Biochemist: How does a helical binder grip a site made largely of loops, where small side chains leave the backbone exposed and a few charges sit among nonpolar patches? That is the problem posed by this killer toxin Kp4 domain-containing protein from Trichoderma.

The target sequence is: MQFFAVLPLLYTTAAALGINCRGNANCVGTPECRLADLILQVSQQDPSTSYSPGQHIACCGIPGGNICAFTQGISNSITAGEALGMLQGLSAHGCGQCGSIPFKDNNVAEGQLTVNWTDH

The starting design, an 85-residue minibinder, is: SLDEEFARLMRLYIKDLEEMIRELINKIELYERLLRAGGSPRIRGRLIKLPEAIREAIREIRELIAAIERAIVQYIELRRAQAQQ

Predicted starting complex, target first:
Amino acid sequence: MQFFAVLPLLYTTAAALGINCRGNANCVGTPECRLADLILQVSQQDPSTSYSPGQHIACCGIPGGNICAFTQGISNSITAGEALGMLQGLSAHGCGQCGSIPFKDNNVAEGQLTVNWTDH
Amino acid sequence: SLDEEFARLMRLYIKDLEEMIRELINKIELYERLLRAGGSPRIRGRLIKLPEAIREAIREIRELIAAIERAIVQYIELRRAQAQQ
């Protein structure tokens, strides 16, 4: 019986699905809304405030739309306190505006907090 | 099973790659539009930043392709090991 038959594929490839600073082209050169601005907004919320899957947690405006934080790929709500920690994780990674951070196992396929442009 | 896990991983990588290519194309199209529009300090600021964002997007796509290649090699080795049981 060989151990590792199931786990190694997931372990060795997790970095490619991990925390990233990707986003819409409207995230580029739009200093009106920075990740730091979203972090400030969420830091001022009651940490127990609950957000449904996909609900916008914070937004700030740019010409033509907004850059917002929201969850993807989960069925559970999260709190503002949890969102704050994840947004701070994006900032610590080096993201200036947009990006995604997975909830677990450095794997966005298991659900993520996303900061990206929206038209509303 | 090993085959089911590999197929799931490959589908996730392909989905991610498709999204990355779409975002790259959108950045290139935005760059072209802003070149035609010209002039304002805001447009010029975006034109300065877009080439590096495009290069970063390409770098990330190459990294995902390399991860896919590694996963394929690992899958082949694991299949070979299972066949030796």

Structural biologist: The binder approaches it with two helices. All the structures and outcomes here come from computation, and none from experiment. Each mutant is built on the best design so far, the incumbent, and compared with it.

Biochemist: Can I order R46->Y with L50->M without worrying about losing binding?

Structural biologist: No, predicted binding drops sharply. In the incumbent's second helix, R46 hydrogen-bonds to the backbone of target A25 and V28 and lies against G29, while binder L50 rests on target V28. The mutant has no reliable bound arrangement. Tyrosine probably cannot reproduce arginine's spread of hydrogen-bond donors, but either replacement could be responsible.

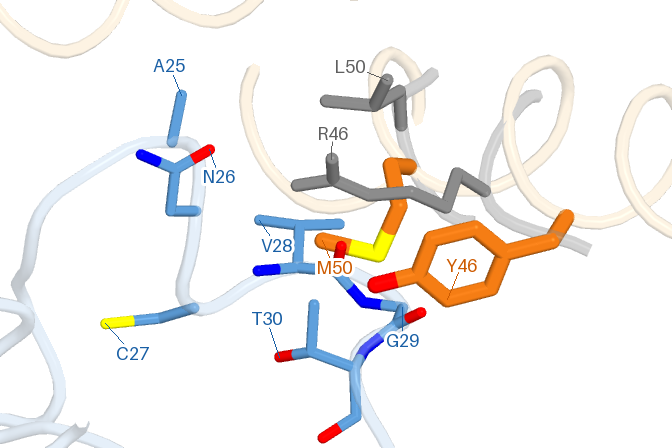
R46->Y and L50->M overlaid on the incumbent's pose near target A25, V28 and G29, with old side chains gray, new ones orange and target residues blue. These views use one predicted model apiece and draw its polar contacts as dashes; only those that persist from model to model count as bonds in the text.

Biochemist: What do you predict for complex formation with Y13->S and Y75->R?

Structural biologist: It is predicted to be strongly disfavoured. Binder Y13, in the first helix, hydrogen-bonds to the backbone of target T13 and leans on L17; binder Y75, in the second, has no lasting contact. The mutant cannot be placed with confidence. I suspect the serine, which keeps a hydroxyl but lacks the ring's reach.

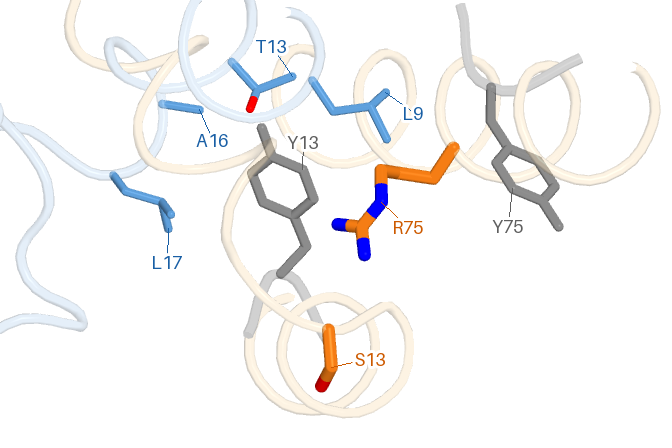
Y13->S and Y75->R overlaid on the incumbent's pose, with target L9, T13, A16 and L17.

Biochemist: Would you keep or drop a mutant with R42->I and Y75->Q?

Structural biologist: Drop it; predicted binding suffers badly. R42, on the binder's second helix, forms a salt bridge with target E32 and touches P63. Isoleucine is shorter and uncharged, and no convincing complex emerges. Binder Y75 has no steady partner, but its replacement cannot be cleared of blame.

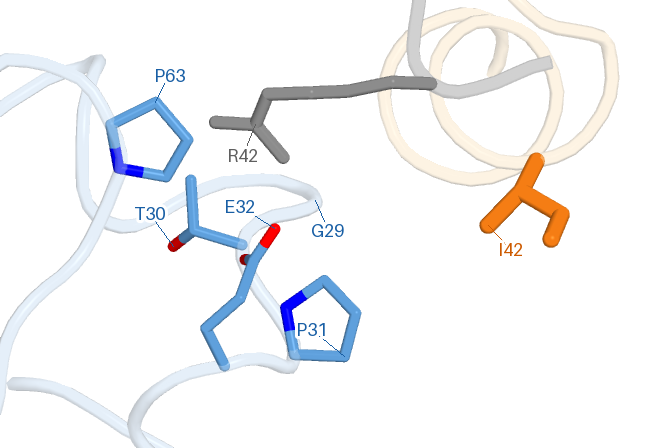
R42->I overlaid on the incumbent's pose beside target E32 and P63.

Biochemist: Which direction does affinity move with D16->Y and E23->S?

Structural biologist: Nowhere much, by prediction, so the incumbent stays. In the first helix, binder position 16 trades its salt bridge with target R22 for contact with target L17 and V108. Position 23 goes from touching target G23 to hydrogen-bonding with its backbone. Binder E60 picks up a salt bridge to target R22, so gains and losses may cancel.

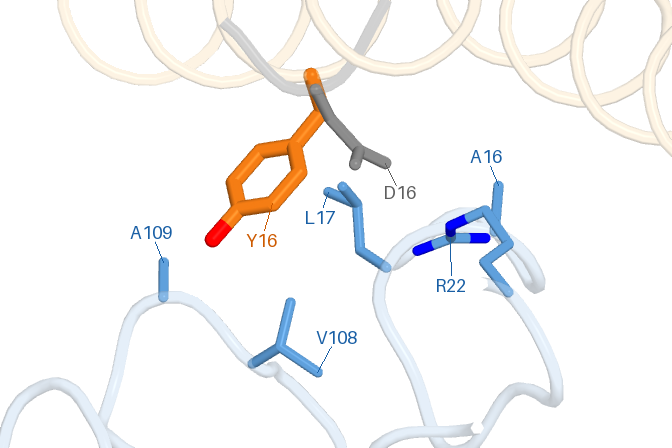
D16->Y among target L17, R22 and V108.

Biochemist: Could F6->Y with K27->S weaken the interaction?

Structural biologist: Yes, it is predicted to weaken it greatly. Both sit in the binder's first helix, where F6 has no stable contact, while K27 donates a hydrogen bond to the backbone of target G23 and lies across A25. The mutant finds no dependable placement, plausibly because serine is too short to reach that backbone.

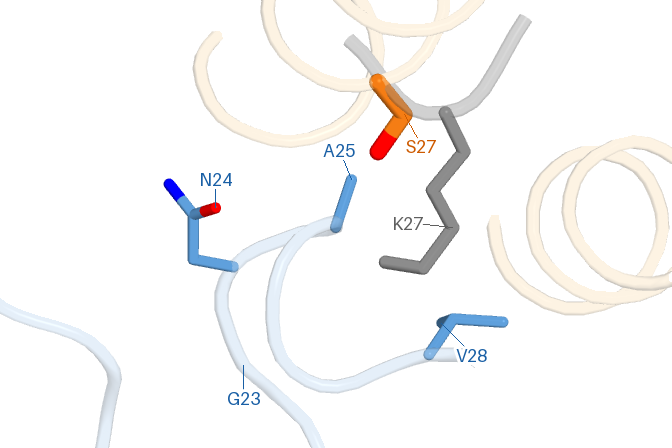
K27->S beside target G23, N24 and A25.

Biochemist: Are N26->S and L30->V likely to make the binder stickier?

Structural biologist: Yes, it is predicted to be stickier, and this mutant becomes the incumbent. Locally the first helix changes little: position 26 still only grazes target A25, and valine rests on that alanine as leucine does. Elsewhere, binder Y13 gains a hydrogen bond to the backbone of target T12, and binder E60 a salt bridge with target R22. Smaller side chains may let the helices settle differently, but the local contacts don't explain the gain.

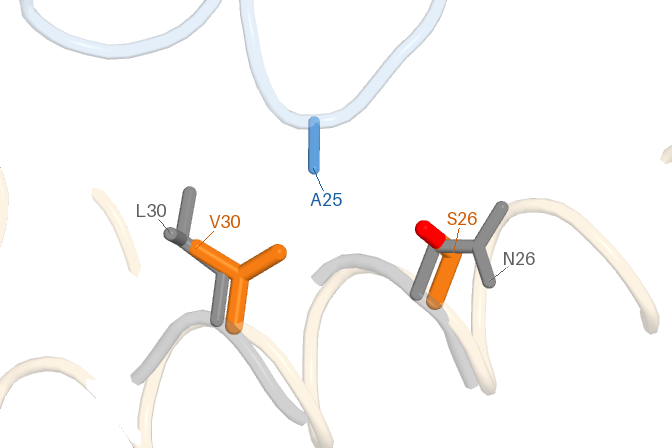
N26->S and L30->V next to target A25.

Biochemist: Can I order R42->Y with E60->D without losing binding?

Structural biologist: Yes, binding is expected to hold steady, though neither replacement is carried forward. Binder Y42 gives up the salt bridge but still lies against target E32 and P63, and binder D60 preserves the charge pairing with target R22. The charge at position 42 therefore looks dispensable here; a broad ring may cover a surface that isoleucine cannot.

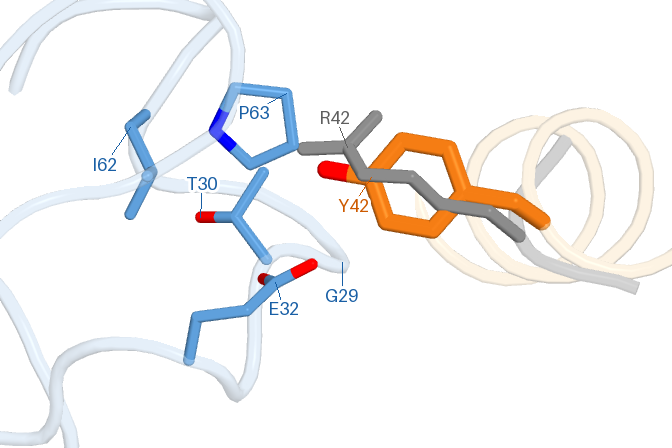
R42->Y beside target E32, I62 and P63.

Biochemist: Predict the effect of D16->F and R46->V on complex formation.

Structural biologist: It is predicted to be heavily disfavoured. In this incumbent, D16 touches target L17, while binder R46 bonds to the backbone of target A25 and V28 and runs along G29 and T30. The mutant's placement is too uncertain to give contacts. Since an aromatic at position 16 is tolerated in an earlier mutant, suspicion falls on valine, whose side chain cannot donate hydrogen bonds.

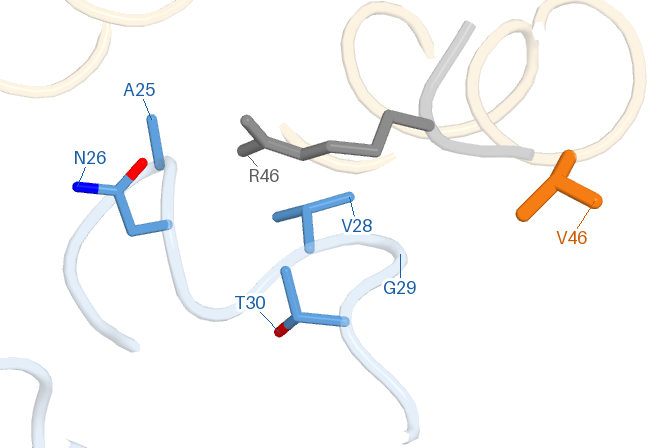
R46->V overlaid on the incumbent's pose near target A25, V28, G29 and T30.

Biochemist: Keep or drop K27->Q with K49->G?

Structural biologist: Drop it; modelled binding suffers severely, and no trustworthy complex forms. The incumbent's K27 bonds to the backbone of target G23, whereas its K49 only skims target V28 and G29. Glutamine lacks lysine's charge and some of its reach, and glycine may loosen the second helix, so either could contribute.

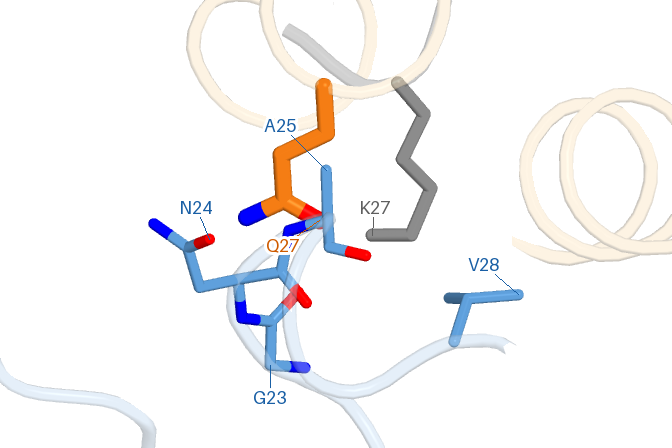
K27->Q overlaid on the incumbent's pose near target G23 and A25.

Biochemist: Which way does affinity go with M20->Q and R42->Y?

Structural biologist: Computed affinity stays put, and so does the incumbent. In the first helix, binder Q20 keeps methionine's contact with target R22 but loses A16. Binder Y42 retains target P63 without the bridge to E32, and binder Y13 adds contact with target T13. Again, that salt bridge seems optional.

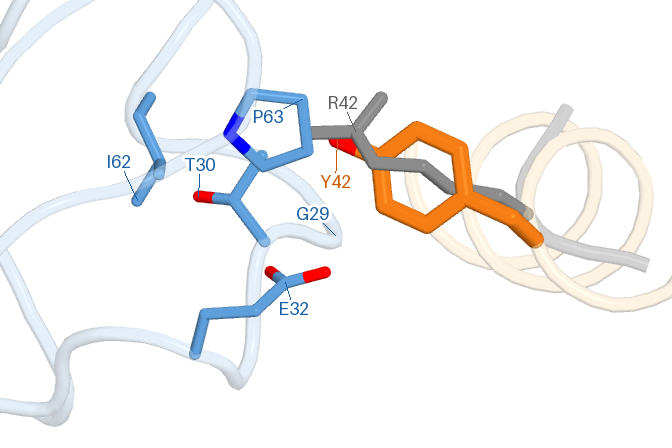
R42->Y with target G29, T30, E32 and P63.

Biochemist: Could G45->Y with A71->L weaken the interaction?

Structural biologist: Unlikely; it is predicted to strengthen it, and this mutant becomes the incumbent. Neither of these second-helix positions has a steady contact beforehand. Now binder Y45 covers target G29 and P31, and binder L71 meets target L10, as do binder L2 and E5. Binder Y13 exchanges its hydrogen bond to target T12 for simple contact, and binder D16 slips off target L17. Burying more nonpolar surface probably outweighs those losses, though I cannot divide the credit between the replacements.

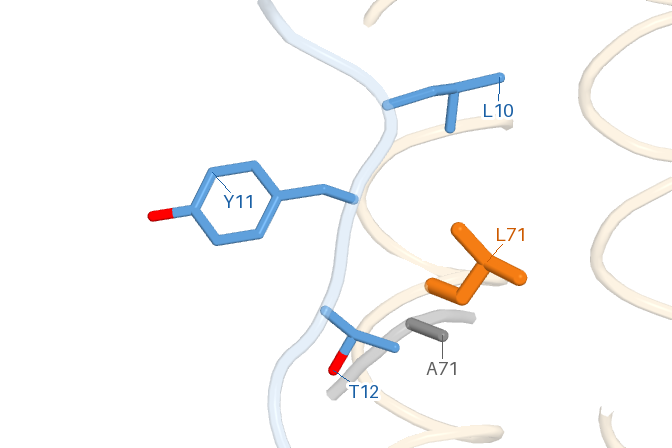
A71->L beside target L10, Y11 and T12.

Biochemist: Are Y45->S and R46->S likely to make it stickier?

Structural biologist: No, it is predicted to be far less sticky. Binder S45 only brushes target G29 and loses P31. Binder S46 still hydrogen-bonds to the backbone of target V28, but lets go of A25, G29 and T30. Binder K49 and A53 also lose their hold on target G29 and V28, respectively. The serines seem too small to cover this loop.

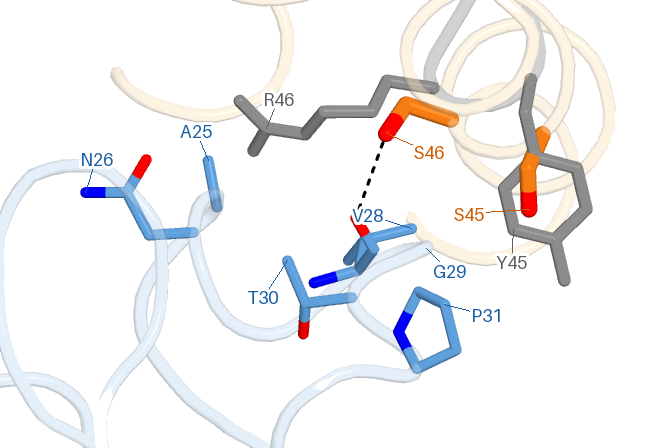
Y45->S and R46->S along target A25, V28, G29 and P31.

Biochemist: Can I order E5->Q with D16->E without risking binding?

Structural biologist: Yes, binding is expected to improve, making this the new incumbent. In the first helix, position 5 goes from merely touching target L10 to hydrogen-bonding with its backbone and contacting L9. Binder E16 settles against target L17 and pairs with R22, whereas aspartate only skirts L17, V108 and A109. Binder A67 gains contact with target A14, while binder R70 loses a hydrogen bond to the backbone of target T13. Glutamine's amide donor and glutamate's extra methylene could both help.

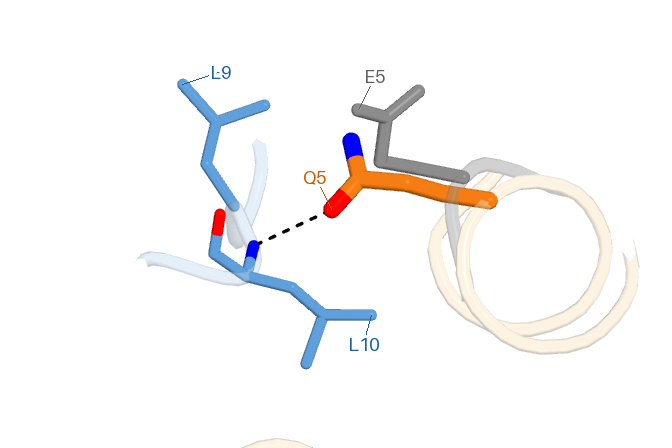
E5->Q beside target L9 and L10.

Biochemist: What is the prediction for complex formation with L12->E and I25->A?

Structural biologist: It is predicted to be essentially unaffected, so the incumbent stands. On the binder's first helix, L12 touches target A109 and E110; glutamate keeps the alanine contact but brings a like charge near E110. Binder position 25 has no steady partner either way. The contacts don't explain why the repulsion costs so little.

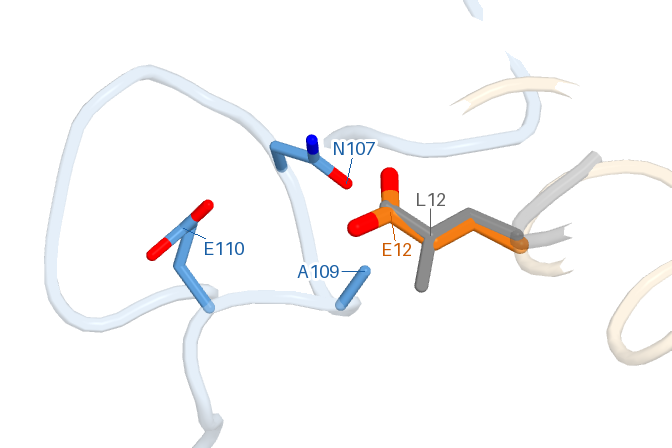
L12->E near target N107, A109 and E110.

Biochemist: Would you keep or drop the binder replacements R22->E and A57->L?

Structural biologist: Either way; predicted binding doesn't shift, and they are not carried forward. The binder's own position 22, in the first helix, makes no lasting contact with either charge. In the second, L57 reaches the target's R22, which alanine does not, but the pair brings no evident benefit.

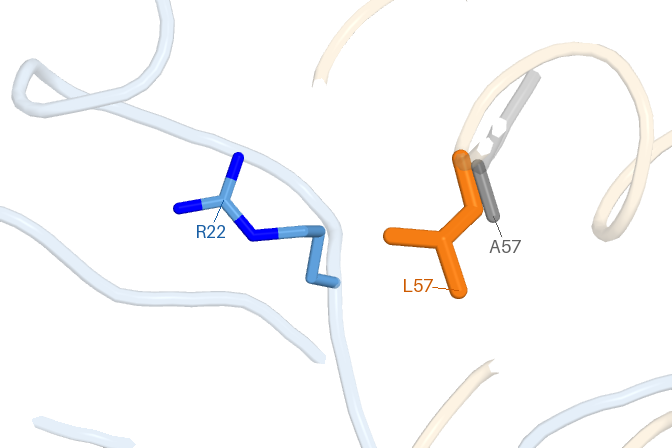
A57->L beside target R22.

Biochemist: Which direction does affinity move with E16->D and E23->P?

Structural biologist: Downward, in the prediction. Binder D16 loses the salt bridge to target R22 and scarcely reaches L17, while binder P23 keeps little contact with target G23. Binder R8 also loses its bridge to target E110, and binder L12 and Y13 their close fit against target A109 and T12. Proline may distort the first helix, so the shorter acid cannot take all the blame.

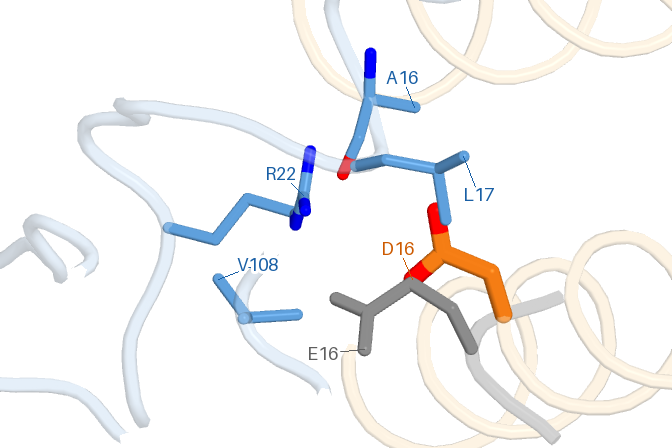
E16->D among target A16, L17, R22 and V108.

Biochemist: Could Y13->K with R46->V weaken the interaction?

Structural biologist: Yes, a large weakening is predicted, with no credible bound arrangement. The incumbent's Y13 hydrogen-bonds to the backbone of target T12 and nestles against T12 and L17, while its R46 holds the backbone of target A25 and V28. Changing both probably removes an anchor from each helix.

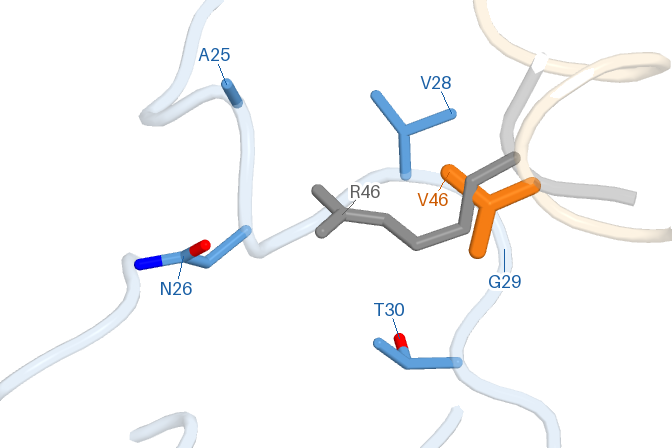
R46->V near target A25, V28, G29 and T30.

Biochemist: Which design comes out best overall?

Structural biologist: The incumbent carrying E5->Q, D16->E, N26->S, L30->V, G45->Y and A71->L. It is predicted to bind far better than the starting design, with a confidently modelled interface.

Its sequence is: SLDEQFARLMRLYIKELEEMIRELISKIEVYERLLRAGGSPRIRYRLIKLPEAIREAIREIRELIAAIERLIVQYIELRRAQAQQ

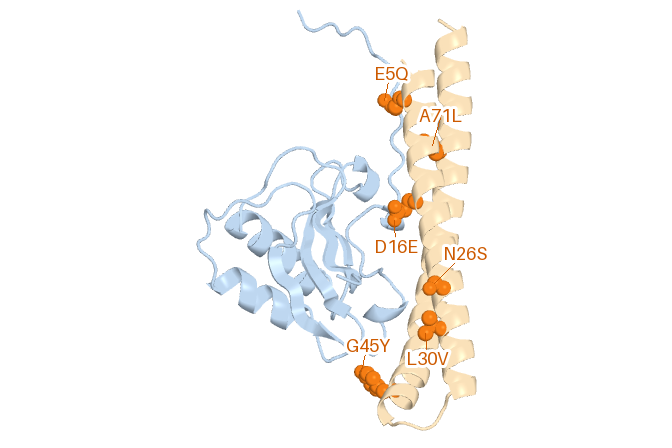
The whole final complex, with the target pale blue, the binder pale orange and side chains that differ from the start as orange spheres.

Biochemist: So what does this target want from a binder?

Structural biologist: The predictions favour long side chains that hydrogen-bond to exposed target backbone while lying against the surface. Binder Y13 does this at target T12, binder K27 at target G23, and binder R46 at target A25 and V28. Every mutant that changes one of them fares far worse, although each also carries another replacement.

Around those anchors, they favour an aromatic at binder position 45 over target G29 and P31, and a nonpolar side chain at 71, joining binder L2, F6, L9 and L78 around target L10. They also favour an amide at binder position 5 for the backbone of target L10, and acids at binder positions 16 and 60 for target R22. Glutamate appears to suit 16, while either acid serves at 60. The smaller pair at binder positions 26 and 30 does well beside target A25.

Binder positions 12, 20 and 57 look more forgiving, and 42 accepts tyrosine as well as arginine. The predictions argue against shortening the anchors and, less certainly, against isoleucine at 42 or introducing proline or glycine into the helices where they face the target.